The starting design is a 66-residue minibinder that rests three helices and a loop against its target, a bacterial SiaC family regulatory phosphoprotein domain-containing protein.

Target sequence: MYPDKLHIEPTKRTPWIMLEHGRIFIMGRSIIDNPSIFYESIHKWITEYIKDRQGKTRIELGFDFINSGSTKWLYILLRELSGLDNLSHHTAVTWYYEEGDEDMSDLGHIIKSLMECSFRIVKVDYMNDDLYKSILSRPL

Starting binder sequence: MGDLQEMYAEAKGDDNPTPEEVLDWIFDNKVIYSEKKLRRRFREDFGFESDEEADRVFDAVLRRRQ

Computed backbone of the complex, before any changes:
């Protein structure tokens, strides 16, 4: 039984979240002092999702700004989605970064090196709402 | 209000920070992105008379934090 779709509207400091069957979408900003409160519900959703996962999961990630505490939660979430017990060959990650943001590109490569699934790093002109909407509108 | 100012206001409840306060908050929060990108956003988000003025303020914050 798949968990119900989880949708969280973005704020200036917290990301746009769309969790549904076949797609995990986290875009925007994550500058959260105590990120465990924000990310715990997302983690619970993913834990339930992977128990019954049958098909491919497309994971779309991109950040204009992110702090170190938030990156630790990304590692936790992605490790659960791509681990040996979680059908890692069914997982495909796309990491978007803005042109000229070398540190965000480097973060993407670091995360990629820790993953055992398909992982693309994609440069875009701007990390903005128009981009996020376009990514989310793509068919699964 | 500039984009960095809005992020700070949401976090701290202060909608009139100095540019230095916003940078200190970004560095205290260990925000990740390139210095080039941060300098560009800093120049754009505050009403500096020139890019050079913005860079001088930015450099002063970095020096103070070493």
């Amino acid at each position: 039984m798949y968990p119900d779709k989880l949708h969280i509207e973005p704020t200036k400091r917290t990301p746009w979240i769309m969790l549904e069957h076949g797609r995990i979408f986290i875009m925007g900003r994550s500058i959260i002092d105590n990120p465990s409160i924000f990310y715990e519900s997302i983690h619970k959703w993913i834990t339930e999702y992977i128990k019954d996962r049958q098909g491919k999961t497309r994971i779309e990630l991109g950040f204009d700004f992110i702090n170190s505490g938030s990156t630790k939660w990304l590692y936790i979430l992605l490790r659960e989605l791509s681990g040996l017990d979680n059908l890692s060959h069914h997982t495909a990650v796309t990491w978007y970064y803005e042109e000229g943001d070398e540190d965000m590109s480097d973060l993407g490569h670091i995360i990629k090196s820790l993953m055992e699934c398909s992982f693309r790093i994609v440069k875009v002109d701007y990390m903005n709402d128009d981009l996020y909407k376009s990514i989310l509108s793509r068919p699964l | 209000m500039g984009d960095l100012q809005e992020m700070y206001a949401e976090a701290k409840g202060d909608d009139n920070p100095t540019p230095e306060e916003v940078l200190d908050w970004i560095f205290d929060n260990k925000v990740i992105y390139s210095e080039k990108k941060l300098r560009r956003r800093f120049r754009e988000d505050f009403g500096f008379e020139s890019d050079e003025e913005a860079d001088r303020v930015f450099d002063a914050v970095l020096r103070r934090r070493q």

All structures and binding outcomes described here come from computation, not from measurement.

The binder's first helix meets target Lys12 and Arg13, and its second lays Trp25 against target Arg13 and Ile31. The loop that follows forms backbone hydrogen bonds with target Ile66 and Ser68, while the third helix offers positive charges to target Asp64, Glu98 and Asp101. Several binder side chains gather around target Phe65. Each candidate below edits the best design so far.

## Candidate 1: position 25

Benchmarked against the starting design, the p.Trp25Phe variant ranks about equally for predicted binding. The smaller ring leaves target Ile31 and only grazes target Arg13, and binder Leu4 and Met7 lose some packing. These losses carry no evident cost here, but the edit is not kept.

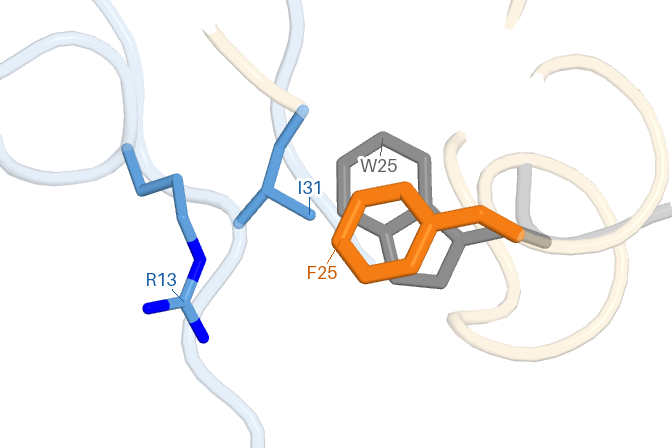
Binder edit p.Trp25Phe, with the old side chain gray, the new one orange, and target Arg13 and Ile31 blue. Dashes in these pictures mark polar contacts in a single prediction; a bond that most other predictions lack is treated as absent in the text.

## Candidate 2: positions 29 and 33

Together, p.Asn29Leu and p.Tyr33Leu are predicted to leave the binder far better able to bind the target. Binder Asn29 touches target Ile31 and hydrogen-bonds to target Asp33 and Asn67, whereas leucine rests against Asp33. At binder position 33, both side chains contact target Phe65. Nearby, binder Ile32 now reaches target Met104, and binder Ser34 gains a backbone hydrogen bond to target Asp103. The loop may be seating better, though this comparison cannot divide the credit. Both edits are carried forward.

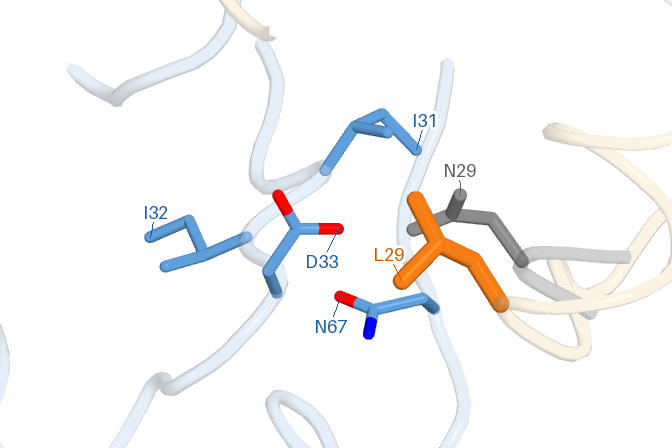
Binder edit p.Asn29Leu beside target Ile31, Ile32, Asp33 and Asn67.

## Candidate 3: position 33

Predicted binding after the reversal p.Leu33Tyr is worse than that of the best design so far. Where leucine sits against target Phe65, tyrosine only brushes it and target Asp103, and binder Ser34 loses a hydrogen bond to that aspartate. The compact aliphatic side chain seems to fit this space better, and Leu33 stays.

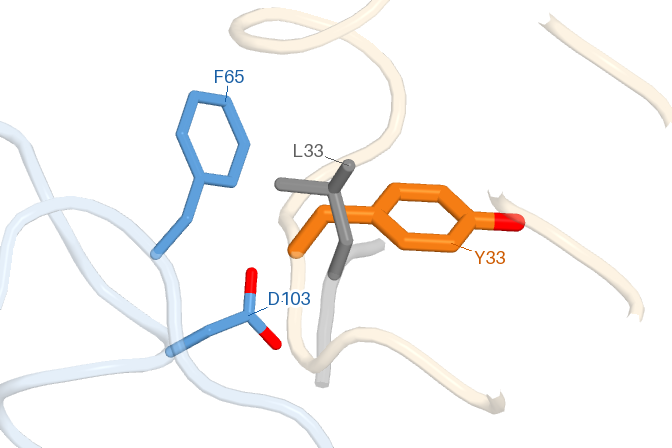
Binder edit p.Leu33Tyr beside target Phe65 and Asp103.

## Candidate 4: position 3

What p.Asp3Lys does is boost predicted binding. The aspartate forms a salt bridge with target Arg29 but lies near the like charge of target Asp64. Lysine lies near a like charge too, that of Arg29, yet it leans on target Phe65, and binder Met7 regains target Ile31. Added packing and relief from Asp64 may outweigh the lost salt bridge and some lost loop contacts. The edit is kept.

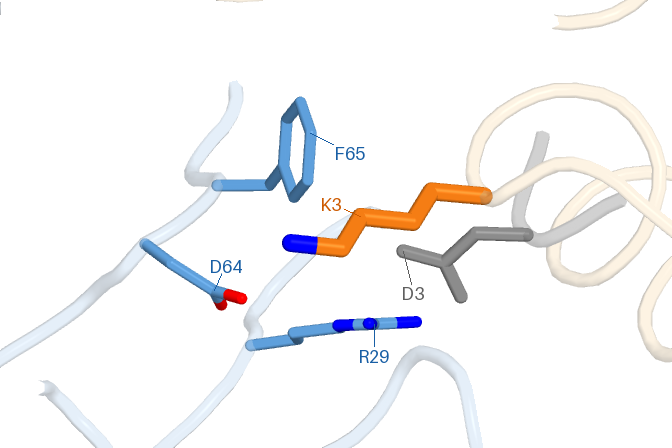
Binder edit p.Asp3Lys beside target Arg29, Asp64 and Phe65.

## Candidate 5: positions 31 and 37

Against the best design so far, the variant with p.Val31His and p.Lys37Tyr ranks far lower for predicted binding. It replaces a valine that contacts target Ile31 and a lysine that pairs with target Asp101. No reliable bound arrangement emerges, so the new contacts are unknown and either edit could be responsible. Both are dropped.

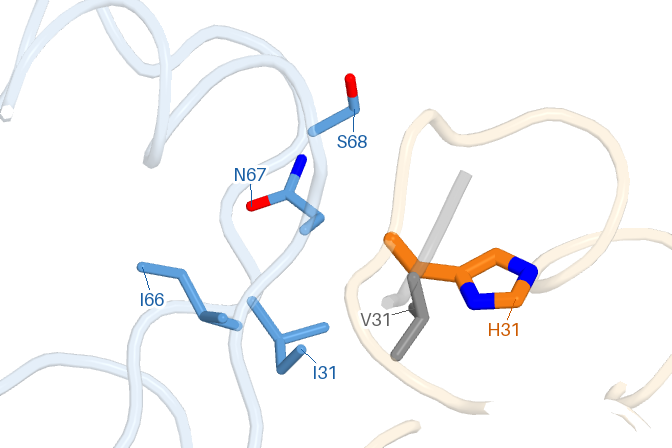
Binder edit p.Val31His, laid onto the earlier design's pose, beside target Ile31, Ile66, Asn67 and Ser68.

## Candidate 6: position 41

The p.Arg41Ile edit is expected to leave the binder better able to bind. Both side chains touch target Phe65, but with isoleucine present, binder Leu33 returns to that ring and binder Lys3 no longer sits near target Arg29. An uncharged, hydrophobic side chain plausibly suits the cluster around an aromatic ring better than arginine does. Ile41 is carried forward.

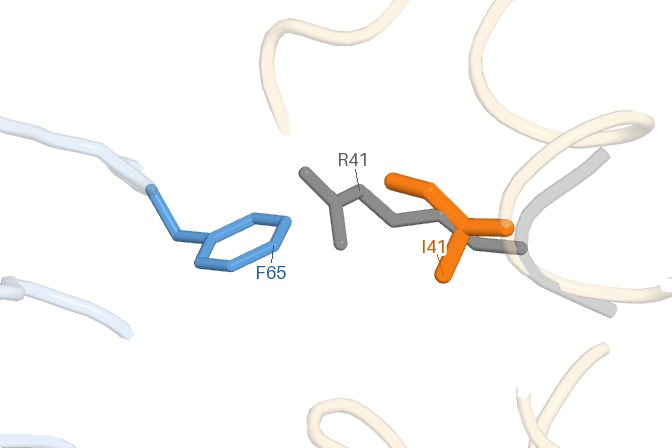
Binder edit p.Arg41Ile beside target Phe65.

## Candidate 7: position 25

Computed binding after p.Trp25Phe, now made in the updated binder, is far worse than that of the best design so far. Tryptophan lies against target Ile31, while phenylalanine merely skims target Arg13. The same edit is neutral in the starting design, so its cost appears to depend on the surrounding sequence, although the contacts do not show why. Trp25 stays.

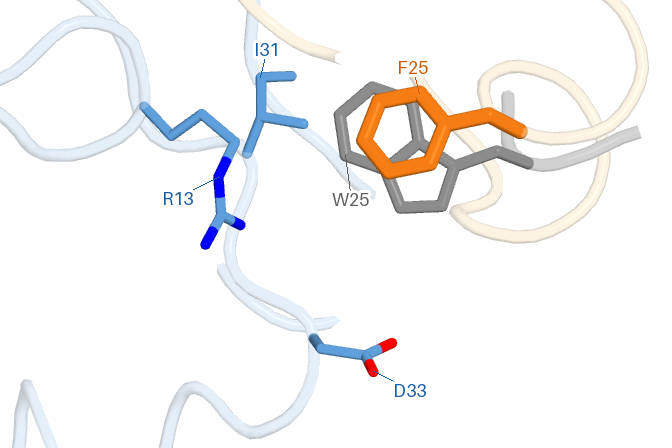
Binder edit p.Trp25Phe beside target Arg13, Ile31 and Asp33.

## Candidate 8: position 10

The effect of p.Glu10Ile is to reduce predicted binding sharply. Glutamate hydrogen-bonds to target Thr11 and to the backbone of target Lys12 and Arg13, and it forms a salt bridge with Arg13. Isoleucine touches Lys12 and Arg13, but its side chain can make none of these polar bonds, which probably explains the loss. Glu10 is retained.

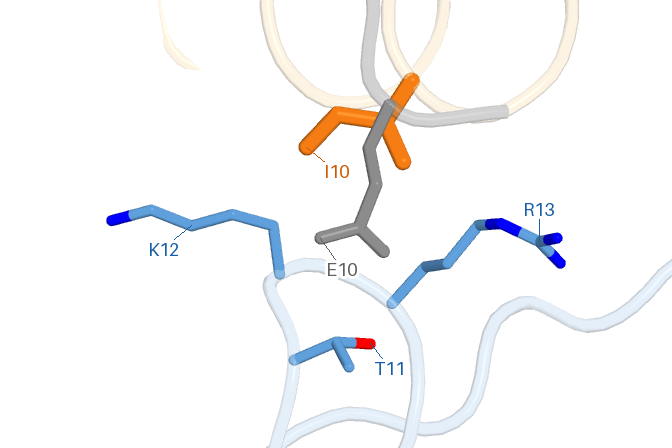
Binder edit p.Glu10Ile beside target Thr11, Lys12 and Arg13.

## Candidate 9: positions 7 and 32

Compared with the best design so far, the variant with p.Met7Leu and p.Ile32Arg ranks far lower for computed binding. Binder Met7 spans target Arg13, Arg29, Ile31 and Phe65, while binder Ile32 nestles against target Ile66, Ser68 and Met104. The variant cannot be placed with confidence. A charge in a largely nonpolar site could be at fault, as could the loss of methionine's reach. Neither edit is kept.

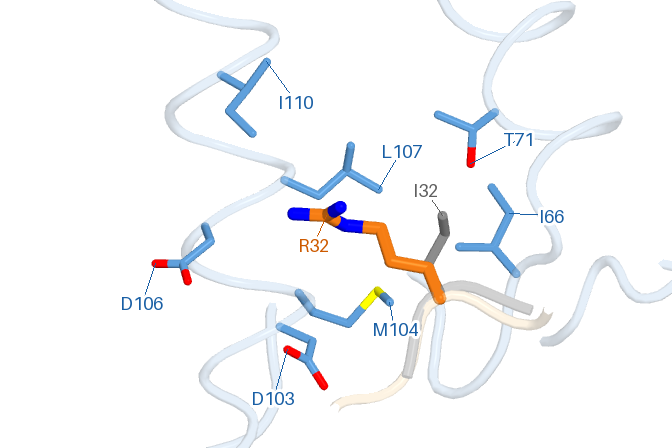
Binder edit p.Ile32Arg among target residues including Ile66, Thr71, Asp103 and Met104.

## Candidate 10: position 30

The p.Lys30Gln edit is predicted to leave the binder about as able to bind as before. Both residues hydrogen-bond to target Ser68 backbone to backbone, which suggests that the lysine's charge matters little. With no clear gain, Lys30 stays.

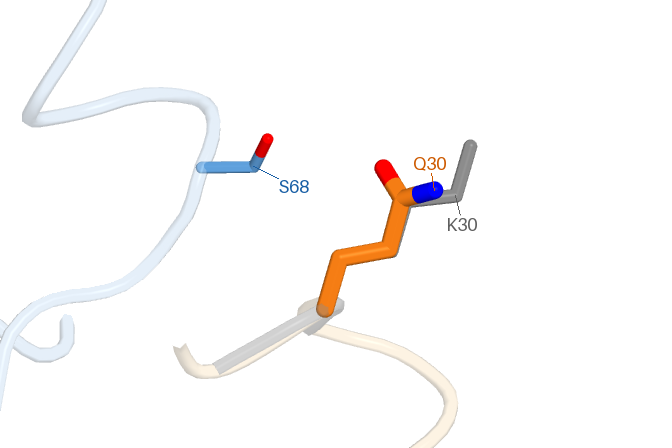
Binder edit p.Lys30Gln beside target Ser68.

## Candidate 11: position 29

Modelled binding after p.Leu29Tyr is far worse than that of the best design so far. Tyrosine keeps leucine's contact with target Asp33 and its backbone hydrogen bond to target Asn67, and even adds a hydrogen bond to Asp33. Binder Met7, however, loses target Ile31. The bulky ring may disturb neighbouring packing, but its own contacts do not explain the drop. The edit is discarded.

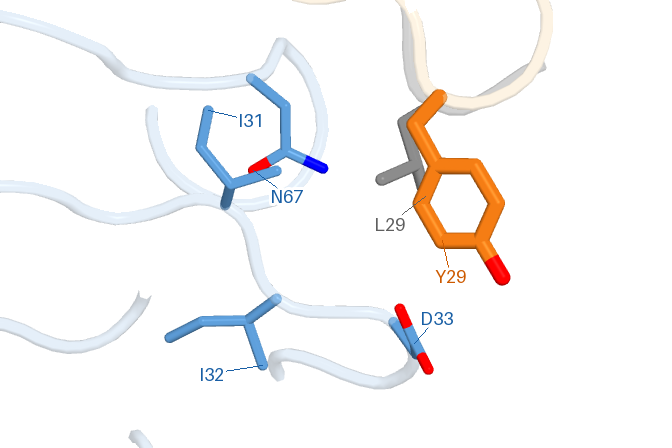
Binder edit p.Leu29Tyr beside target Ile31, Ile32, Asp33 and Asn67.

## Candidate 12: position 10

What p.Glu10Thr does is reduce predicted binding. Threonine touches target Arg13 but lacks glutamate's salt bridge and its hydrogen bonds along target Thr11 to Arg13. Polarity alone seems insufficient, as this site apparently calls for the length and charge of glutamate, which stays.

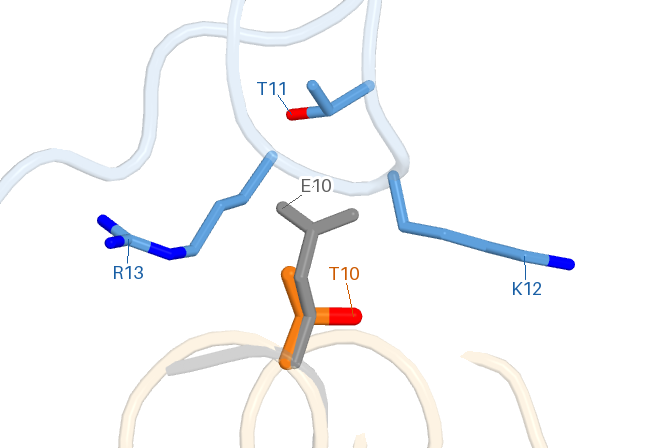
Binder edit p.Glu10Thr beside target Thr11, Lys12 and Arg13.

## Candidate 13: positions 3 and 29

Benchmarked against the best design so far, the double reversal p.Lys3Asp and p.Leu29Asn ranks lower for predicted binding. Binder position 3 trades target Phe65 for a salt bridge with target Arg29 and again approaches target Asp64. Binder Asn29 hydrogen-bonds to target Asp33 but loses the backbone bond to target Asn67. The result agrees with the earlier preference for Lys3 without isolating the worth of Leu29. Both reversals are set aside.

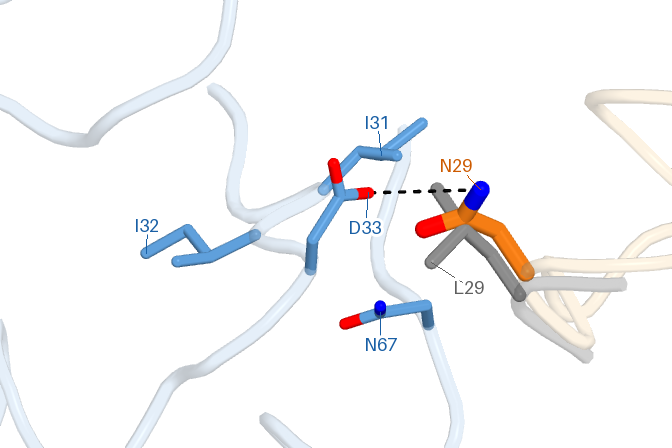
Binder edit p.Leu29Asn beside target Ile31, Ile32, Asp33 and Asn67.

## Candidate 14: positions 7 and 11

Together, p.Met7Leu and p.Ala11Leu are expected to leave the binder far less able to bind. Both original residues touch target Arg13, and the methionine extends to target Arg29, Ile31 and Phe65. Two branched side chains may crowd this face of the helix, but with no trustworthy model of the complex, that remains conjecture. Neither edit is adopted.

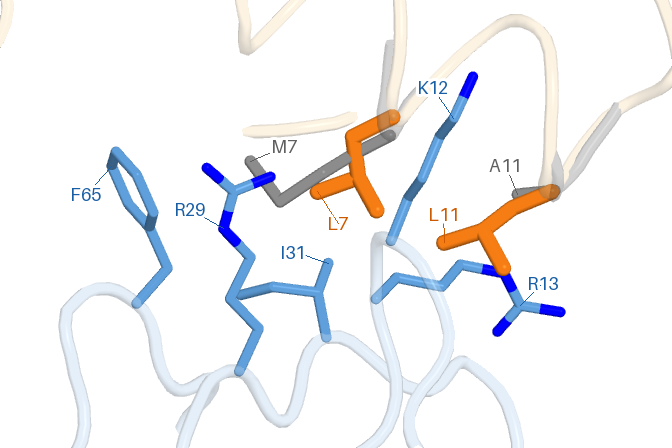
Binder edits p.Met7Leu and p.Ala11Leu, laid onto the earlier design's pose, beside target Lys12, Arg13, Arg29, Ile31 and Phe65.

## Candidate 15: positions 4 and 29

Predicted binding after p.Leu4Ser and p.Leu29Phe is far worse than that of the best design so far. Serine gives up a glancing contact with target Phe65. Phenylalanine keeps the contacts of binder Leu29 and adds target Ile32, but binder Glu10 loses its hydrogen bond to target Thr11. As with tyrosine, a ring at position 29 may fit poorly, though serine could also weaken the first helix. Both edits are dropped.

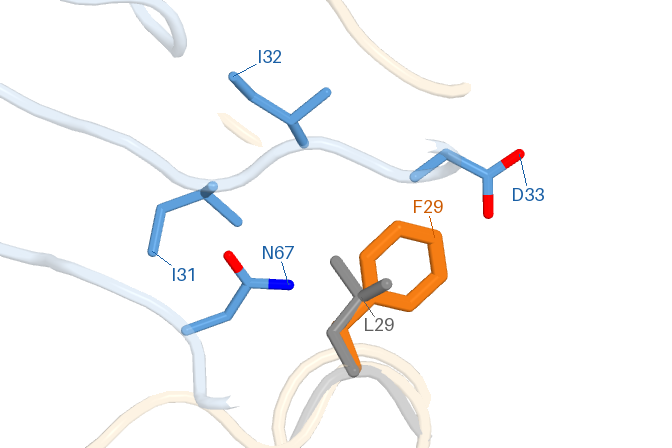
Binder edit p.Leu29Phe beside target Ile31, Ile32, Asp33 and Asn67.

## Candidate 16: position 25

In essence, p.Trp25Asn greatly reduces computed binding. Tryptophan covers target Ile31, whereas the small, polar asparagine makes no lasting target contact. Binder Met7 also loses target Arg13, and binder Ile32 shifts its packing away from target Ile66. The large ring probably helps to seat the wider interface, and it is retained.

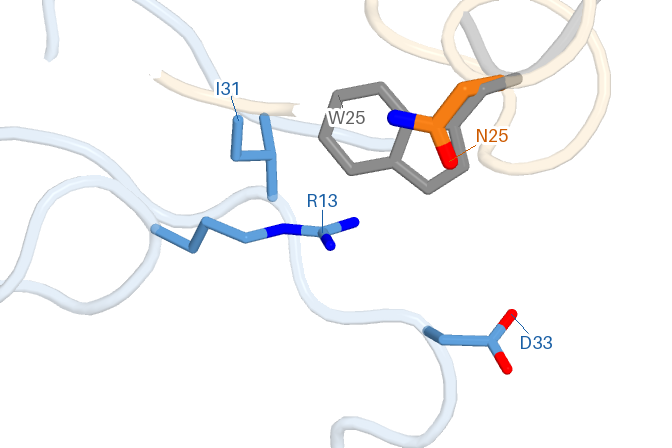
Binder edit p.Trp25Asn beside target Arg13, Ile31 and Asp33.

## Candidate 17: position 30

Set against the best design so far, the p.Lys30Thr variant ranks far lower for predicted binding. Lysine bonds through its backbone to target Ser68, while the variant has no dependable placement. Since glutamine is tolerated here, threonine's branching next to the backbone may disfavor the loop shape that this bond needs. Lys30 stays.

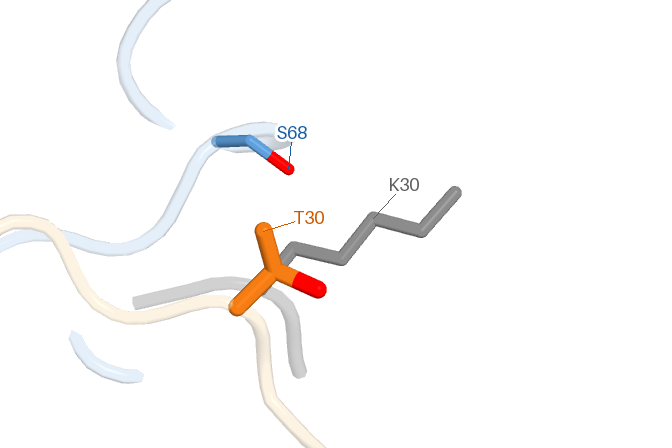
Binder edit p.Lys30Thr beside target Ser68.

## Candidate 18: position 37

On its own, p.Lys37Tyr is predicted to leave the binder far less able to bind. Tyrosine cannot replace the salt bridge to target Asp101, and the bound arrangement becomes uncertain. This acidic patch appears to favor a positive partner, so Lys37 stays. The edit could account for the result of candidate 5 by itself, leaving the effect of p.Val31His unknown.

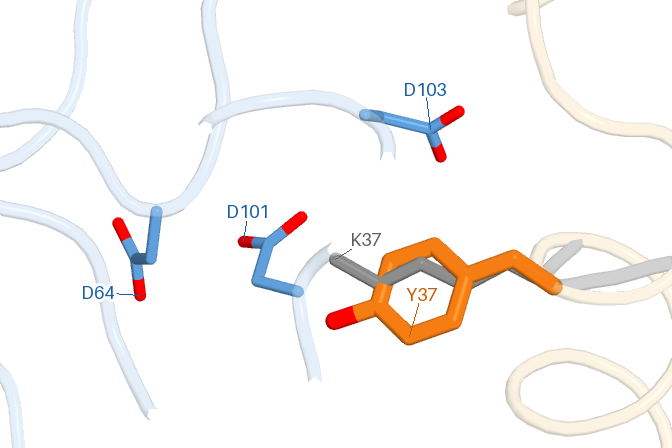
Binder edit p.Lys37Tyr, laid onto the earlier design's pose, beside target Asp64, Asp101 and Asp103.

## The resulting design

The best design overall is candidate 6, which carries p.Asp3Lys, p.Asn29Leu, p.Tyr33Leu and p.Arg41Ile. Its predicted binding is far better than that of the start, and its interface is modelled with confidence.

Final binder sequence: MGKLQEMYAEAKGDDNPTPEEVLDWIFDLKVILSEKKLRRIFREDFGFESDEEADRVFDAVLRRRQ

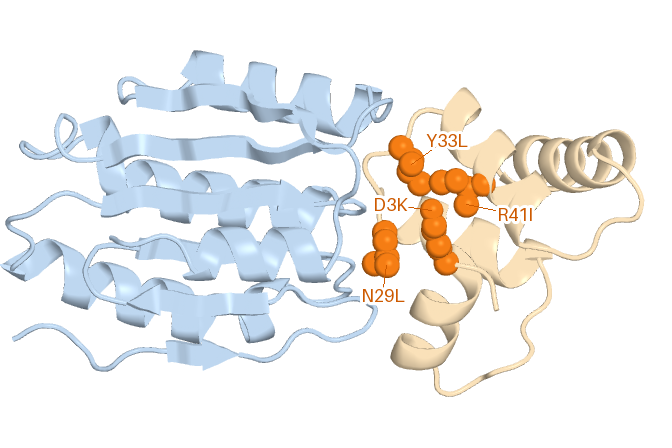
The final complex, with the target pale blue, the binder pale orange and the side chains that differ from the start as orange spheres.

The predictions favor a binder that surrounds target Phe65 with nonpolar packing from Leu33, Ile41, Met7 and the long side chain of Lys3, while Trp25 covers target Ile31. They also favor two charged anchors, binder Glu10 against target Thr11 to Arg13 and binder Lys37 against target Asp101. Binder positions 30 and 32 pair with the target's backbone, and lysine or glutamine serves at 30. Binder Met7, Ala11, Leu29, Val31 and Ile32 are reasonable to retain, although their individual contributions are less certain.

In the binder, the predictions argue against shrinking Trp25, removing the charge at 10 or 37, and placing threonine at 30 or tyrosine at 29 or 33. Phenylalanine at 29, leucine at 7 or 11 and arginine at 32 also call for caution, though each is seen only alongside another edit.